Student: A phenylalanine sits on the face of the target's sheet, among other greasy side chains and near the chain's tail. The target is a STAS domain-containing protein from Planctomycetaceae, possibly just one domain of it, and the binder is a 91-residue minibinder.

The target's sequence is MKTAQETFDVYQSGELCVIGFGDRDPLDISVPDCQDELNRLIEKTGGKALAVDMTGLKLIASGMLGLLASLNRDGVRVMLFNPSEDILEVLDITNLNQLISTHTVEV

The starting binder's sequence is MSFEELAEKVVEKAKEIFKKFGVEPEVEVEYDEEEDELIFRFEADTIPWNIAFLIIAELSFEFEDFDIEANVSEDGKTFELIIKNPEEYLQ

A model of the two together, with the target as the first chain:
């Protein structure tokens, strides 16, 4: 499979990487592919933090949250913006809200 | 650091990002004593969501532990940024 399709859009790269999923359905995103793409982005940029735009996302796969938690363990500060109530509940149940910060911007 | 120093840093960072997108907003800064909030209002002909999001992400990265809220008005002309309980972070 060599369709060059990124699993996320990059809004900004550098010490702070900012990404979003656009119109993609997060449940259809391959977690292993997303992991590879995120690791390459962070390694290429020397990124110290990752901000994820979750505006409009209803759900997210648990494997994706695990990926974000693993980045946090590797010393990358992970911030989630505009997570849905369902995503916030999953973060609470999994206790990931103690590792991953969340922020709400009203639009 | 003082409220004035914090406000100057926030405004400077926000203007750097606005400038990258060719936007020069009018800026108002207000401290609401009743709610204990430091409020920034940026006004321009249009403020795209991605500029507002980048500003919030950069501020959250630089000022971790700050309680920040933000919104963009329905007409897209005002970006309001609020730092809650700023006294907890000052000397």

How do they meet?

Tutor: That phenylalanine is the target's F81, and the binder's second helix lies across it, touching it with F53, I56 and A57. The binder's third strand makes backbone hydrogen bonds to E106 in the target's tail. All structures and binding effects here are computed estimates that still await experimental confirmation.

Student: The starting design is the current lead, and every mutation is on the binder. If I introduce E58D, does predicted binding go down?

Tutor: No, it holds about steady. On the second helix, E58 hydrogen-bonds to the target's Q12 and rests against its L16. The shorter aspartate loses the bond and only grazes L16, suggesting that this bond contributes little. The lead keeps E58.

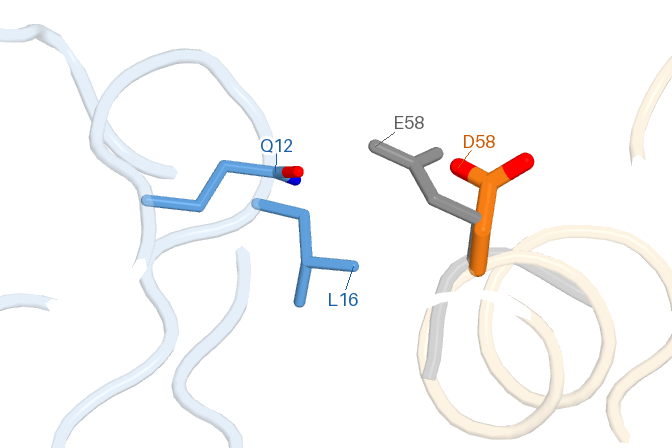
E58D beside the target's Q12 and L16, with the old side chain gray, the new one orange and target residues blue. Only one of the repeated predictions is pictured each time, with dashes for its possible hydrogen bonds; a bond that most other predictions lack is treated as absent in the text.

Student: Does I56L+A57R make a better binder in the predictions?

Tutor: No, a worse one. Both original residues cover the target's F81, and I56 also touches its V105. The mutant has no reliable placement. A long, charged arginine may fit poorly where alanine meets an aromatic ring, though the leucine could share the blame.

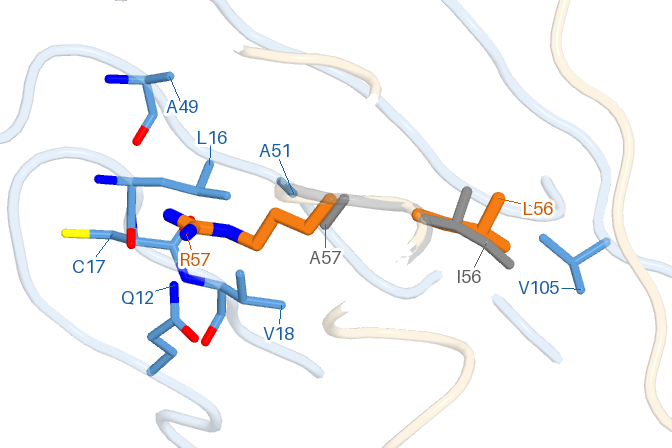
I56L+A57R laid onto the earlier design's pose, near the target's L16, V18 and V105.

Student: How should E58L+A70L rank against the current lead in modelled binding?

Tutor: Below it. Leucine cannot make E58's hydrogen bond to the target's Q12, and A70L enlarges a strand residue whose backbone pairs with the target's E106. Since aspartate gives up the Q12 bond harmlessly, that loss alone is an unlikely cause, but the pose is too uncertain to say more.

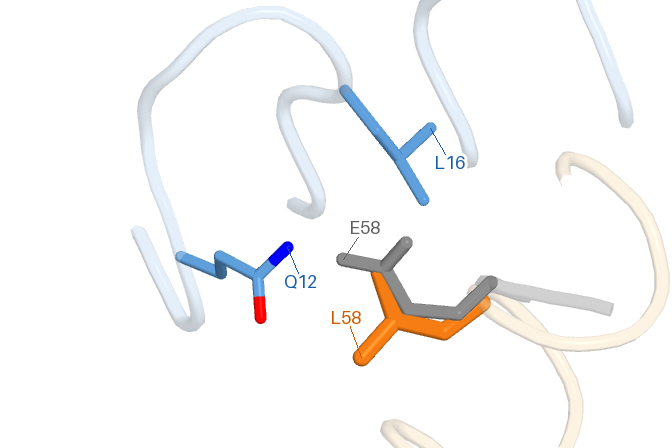
E58L with the target's Q12 and L16.

Student: Tell me whether F53W improves predicted affinity.

Tutor: No, it drops. The binder's F53 nestles among the target's Y11, V18, D53 and F81, and with tryptophan no dependable pose emerges. I infer that the larger ring system is too much for that space.

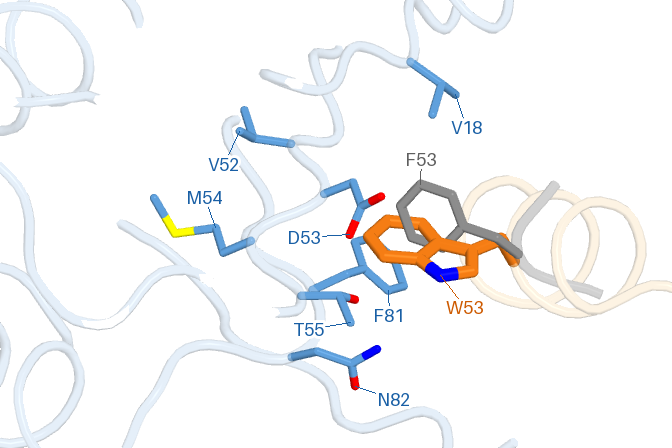
F53W amid the target's V18, D53, T55 and F81.

Student: Does A57G+E64P help or hurt?

Tutor: It is predicted to hurt, and the docking becomes uncertain. Glycine removes the methyl group touching the target's F81 and tends to loosen helices. Proline removes the charge with which the binder's loop residue E64 forms a salt bridge to the target's R77. Either could be responsible.

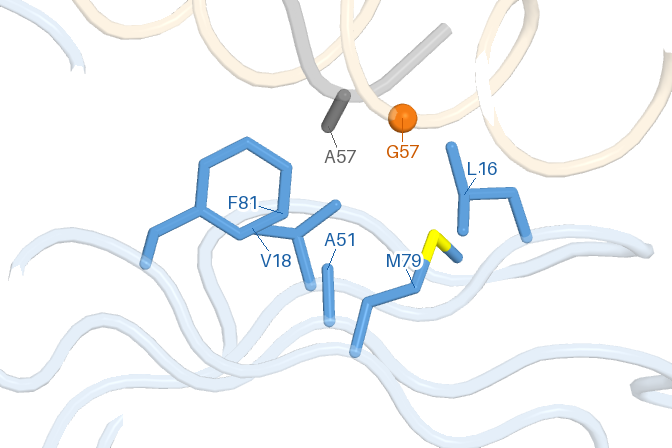
A57G near the target's L16, V18 and F81.

Student: True or false: W49V+A57M is expected to bind less tightly than the current lead.

Tutor: True. The binder's W49 leans on the target's V107, and valine has far less reach. Methionine needs more room than alanine over the target's F81. No convincing pose results, and the two effects cannot be separated.

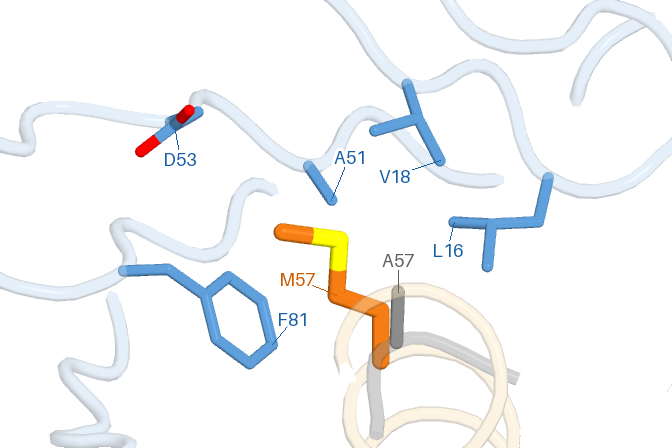
A57M near the target's V18, A51 and F81.

Student: If I introduce L54H+V72L, does computed binding go down?

Tutor: Yes, it drops, with no trustworthy pose. The binder's L54 lies against the target's Q12 and V18, where a polar histidine may be a poor substitute. V72 bonds to the target's E106 through its backbone, which leucine could also do, but neither mutation is isolated. The starting design still leads.

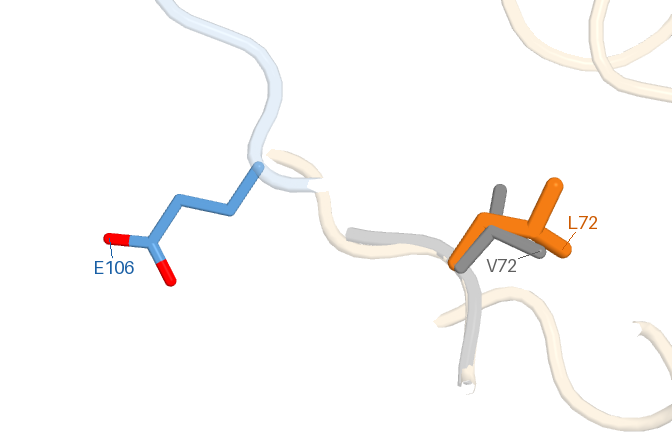
V72L laid onto the earlier design's pose, beside the target's E106.

Student: Does F61W make a better binder in the model?

Tutor: Yes, it does. On the second helix, F61 touches the target's E15, L16 and A49. Tryptophan keeps these and spreads onto K48, R77 and M79, although the backbone hydrogen bonds from binder positions 60 and 61 to R77 disappear. The broader ring probably gains by covering methionine and the greasy stems of lysine and arginine. This becomes the current lead.

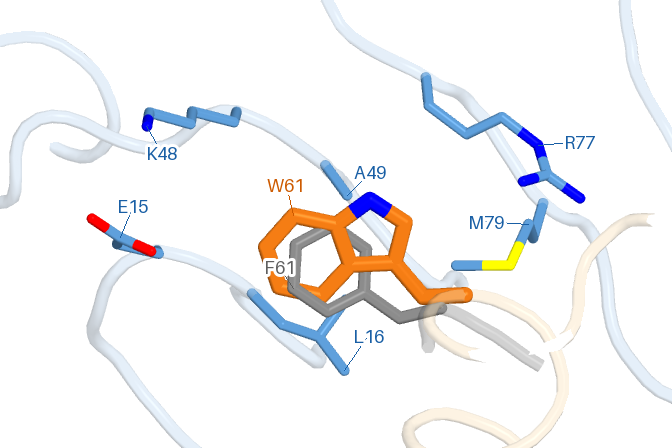
F61W among the target's E15, L16, K48, A49, R77 and M79.

Student: Where should E58M+W61R rank in predicted binding?

Tutor: Far below the current lead, with no settled pose. Methionine cannot reproduce E58's bond to the target's Q12, and arginine replaces the broad ring of the binder's W61 with a flexible, charged chain.

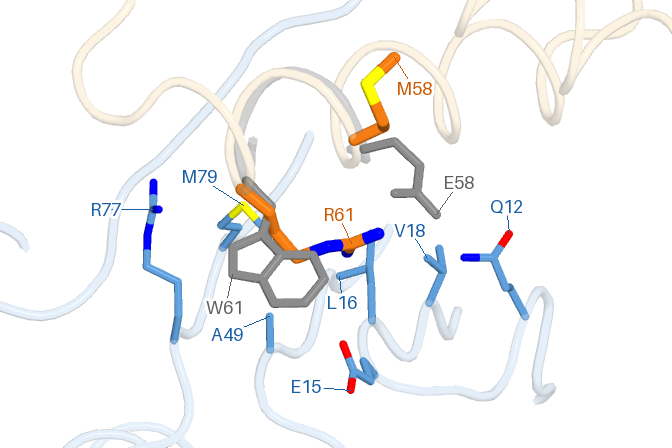
E58M+W61R laid onto the earlier design's pose, near the target's Q12, L16, R77 and M79.

Student: Does W61R alone improve computed affinity?

Tutor: No, it falls sharply, and the placement is again unreliable. This mutation is therefore enough for a large loss without E58M. Arginine likely covers the target's L16, A49 and M79 poorly while bringing positive charge near its K48 and R77. W61 stays.

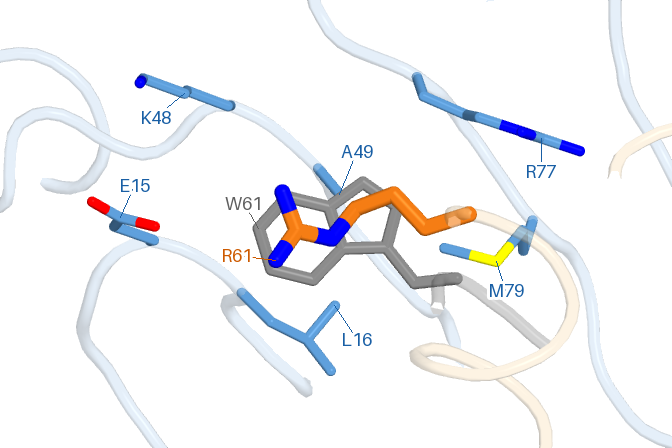
W61R with the target's L16, K48, A49, R77 and M79.

Student: Does N50R+E87L help or hurt?

Tutor: It helps predicted binding, and both mutations carry forward. The binder's N50, on the second helix, has no stable contact, whereas arginine reaches the target's Y11, and its flat, charged tip suits aromatic rings. Position 87, on the third helix, makes no lasting contact either way, and V72's backbone bond to the target's E106 drops out. The Y11 contact is a plausible cause, but E87L may contribute indirectly.

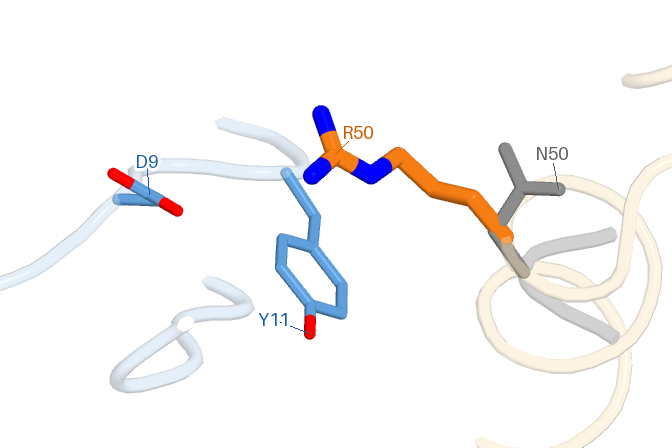
N50R beside the target's D9 and Y11.

Student: True or false: F53W+N71R is modelled to bind less tightly than the current lead.

Tutor: True. Tryptophan keeps the target's D53 and F81 but loses its Y11 and V18. On the binder's third strand, arginine rests against the target's E106, which N71 only brushes, and V72's backbone bond returns. These gains do not compensate. Together with F53W alone, this suggests tryptophan sits badly here.

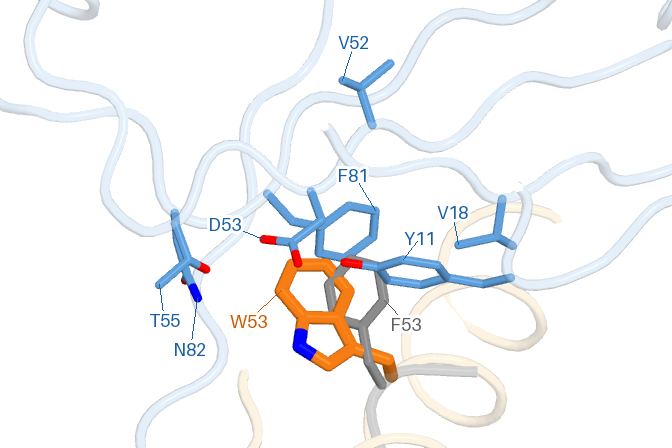
F53W among the target's Y11, V18, D53 and F81.

Student: If I introduce R50W+F53D, does expected binding go down?

Tutor: Yes, steeply, and no credible pose remains. The mutant replaces the arginine on the target's Y11 and puts a carboxylate in a largely greasy hollow beside the target's own D53. Burying like charges together would be costly, although R50W may also do harm.

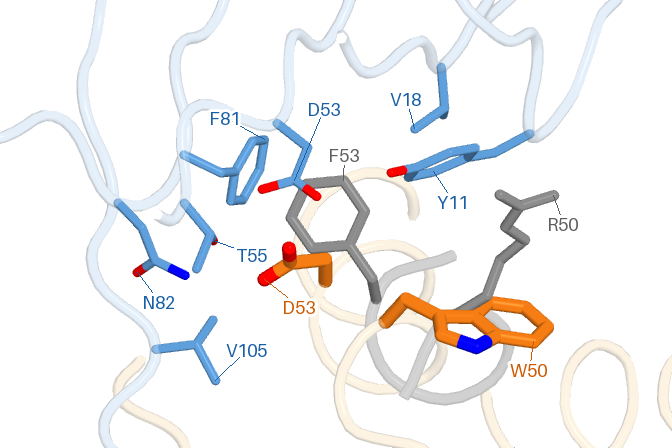
R50W+F53D near the target's Y11, V18, D53 and F81.

Student: Does K20E make a better binder by prediction?

Tutor: No, it is much the same. K20, on the binder's first helix, only skims the target's Q12, and glutamate makes no persistent contact. V72's backbone bond to the target's E106 reappears, so that bond seems to come and go with distant changes. The lead keeps K20.

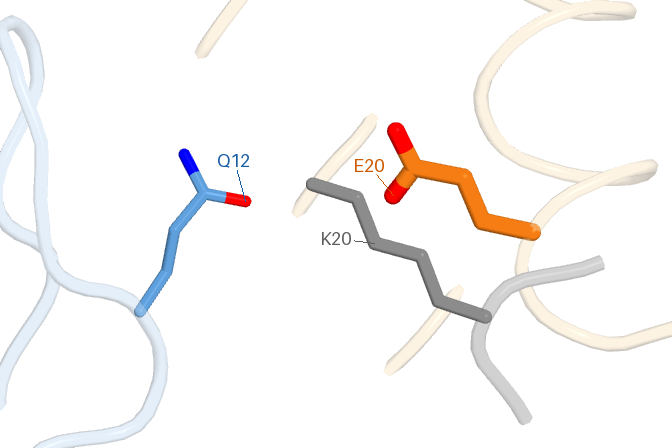
K20E near the target's Q12.

Student: How should E58Q+V72L rank in modelled binding?

Tutor: Above the current lead, which it replaces. Glutamine stays against the target's L16 without the hydrogen bond to Q12, while L72 makes the backbone bond to the target's E106 that V72 lacks in the outgoing lead. A neutral side chain may sit better by L16, or leucine may steady the strand, but these contacts don't settle it. V72L evidently can be tolerated, which casts more suspicion on L54H in the earlier pair.

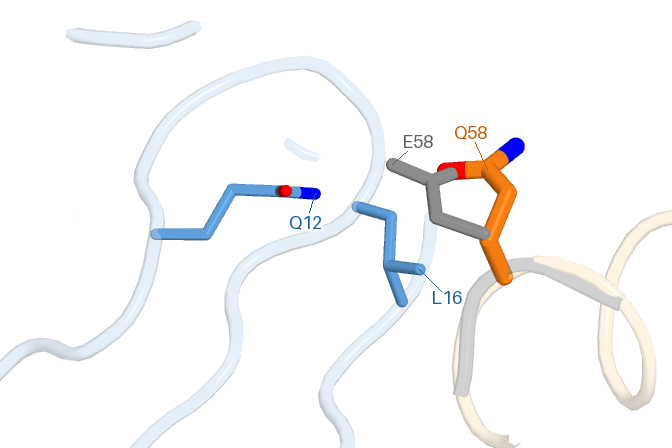
E58Q with the target's Q12 and L16.

Student: Tell me whether F53L improves predicted affinity.

Tutor: Yes, it improves, giving a new lead. Leucine keeps phenylalanine's contacts with the target's Y11, V18, D53 and F81. Nearby, the binder's W49 now touches the target's D53 and hydrogen-bonds to it. A smaller hydrophobic side chain may let the helix settle more closely, which also fits the losses with tryptophan.

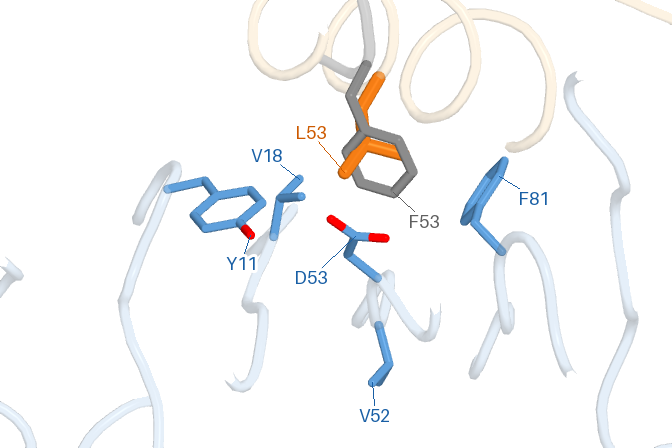
F53L among the target's Y11, V18, D53 and F81.

Student: Does R50W+A70W help or hurt?

Tutor: It hurts predicted binding badly. W50 loses arginine's hold on the target's Y11. W70 still touches the target's V105, as alanine does, but loses the backbone bond to E106. The binder's W49 also lets go of V105 and its hydrogen bond to the target's D53, and the binder's L53 leaves the target's V18. The added bulk may pry the interface apart, though I cannot say which tryptophan matters more.

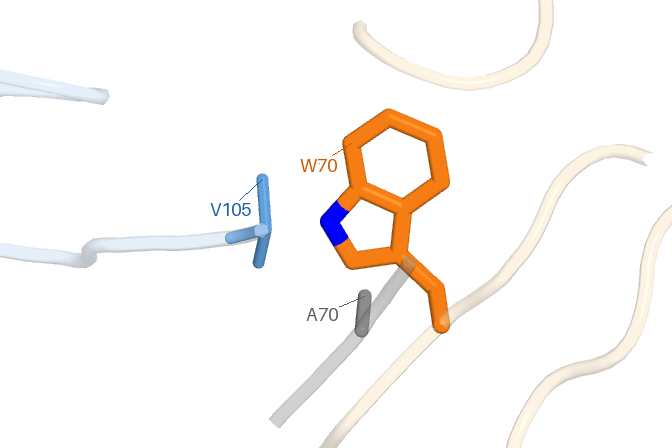
A70W beside the target's V105.

Student: True or false: W49Y+N71K is expected to bind less tightly than the current lead.

Tutor: False; it is predicted to bind more tightly, and both mutations are kept. Like tryptophan, the binder's Y49 rests on the target's V105 and V107 and hydrogen-bonds to its D53, but it adds bonds to T55 and N82. A hydroxyl, able to donate and accept, suits that polar cluster. K71 touches the target's E106 as asparagine does, now with a complementary charge, so either mutation may contribute.

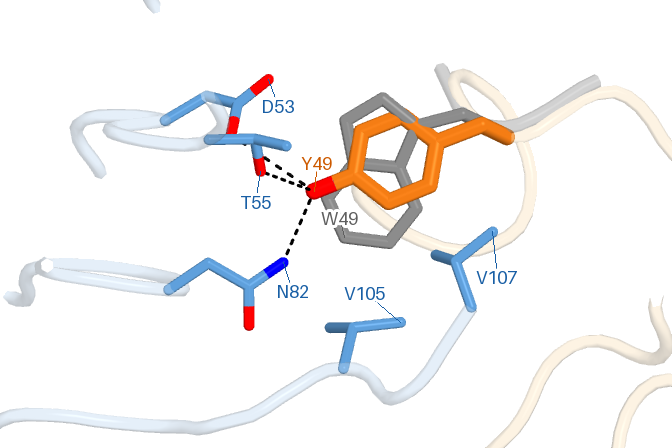
W49Y with the target's D53, T55, N82, V105 and V107.

Student: Which design comes out best overall?

Tutor: That last mutant, W49Y+N50R+F53L+E58Q+F61W+N71K+V72L+E87L relative to the start. It has a confidently modelled interface and is predicted to bind far better than the starting design.

Its sequence is MSFEELAEKVVEKAKEIFKKFGVEPEVEVEYDEEEDELIFRFEADTIPYRIALLIIAQLSWEFEDFDIEAKLSEDGKTFELIIKNPLEYLQ

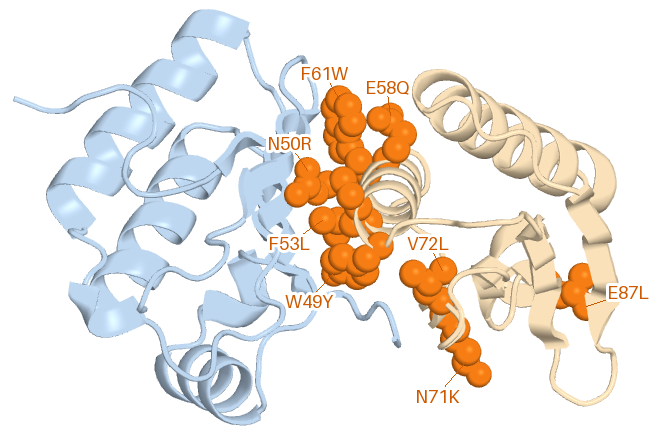
The whole final complex, with the target pale blue, the binder pale orange and side chains that differ from the start as orange spheres.

Student: What does this target want from a binder?

Tutor: The predictions favor a helix with closely fitted hydrophobic side chains across the target's sheet. The clearest evidence, from single mutations, is for leucine at binder position 53, against the target's V18 and F81, and tryptophan at 61, over its L16, A49 and M79. The binder's L54, I56 and A57 complete that surface, though they are only changed in pairs.

Around the rim, with less certain individual credit, they favor the binder's Y49 bonding to the target's D53, T55 and N82, R50 on the target's Y11, neutral Q58 by its L16, and E64 paired with its R77. The binder's A70, K71 and L72 run alongside the target's tail, with backbone bonds to E106.

They disfavor tryptophan at binder position 53 and arginine at 61. On the weaker evidence of paired mutations, they also argue against aspartate at 53, histidine at 54, tryptophan at 50, bulky residues at 70, and moving away from alanine at 57.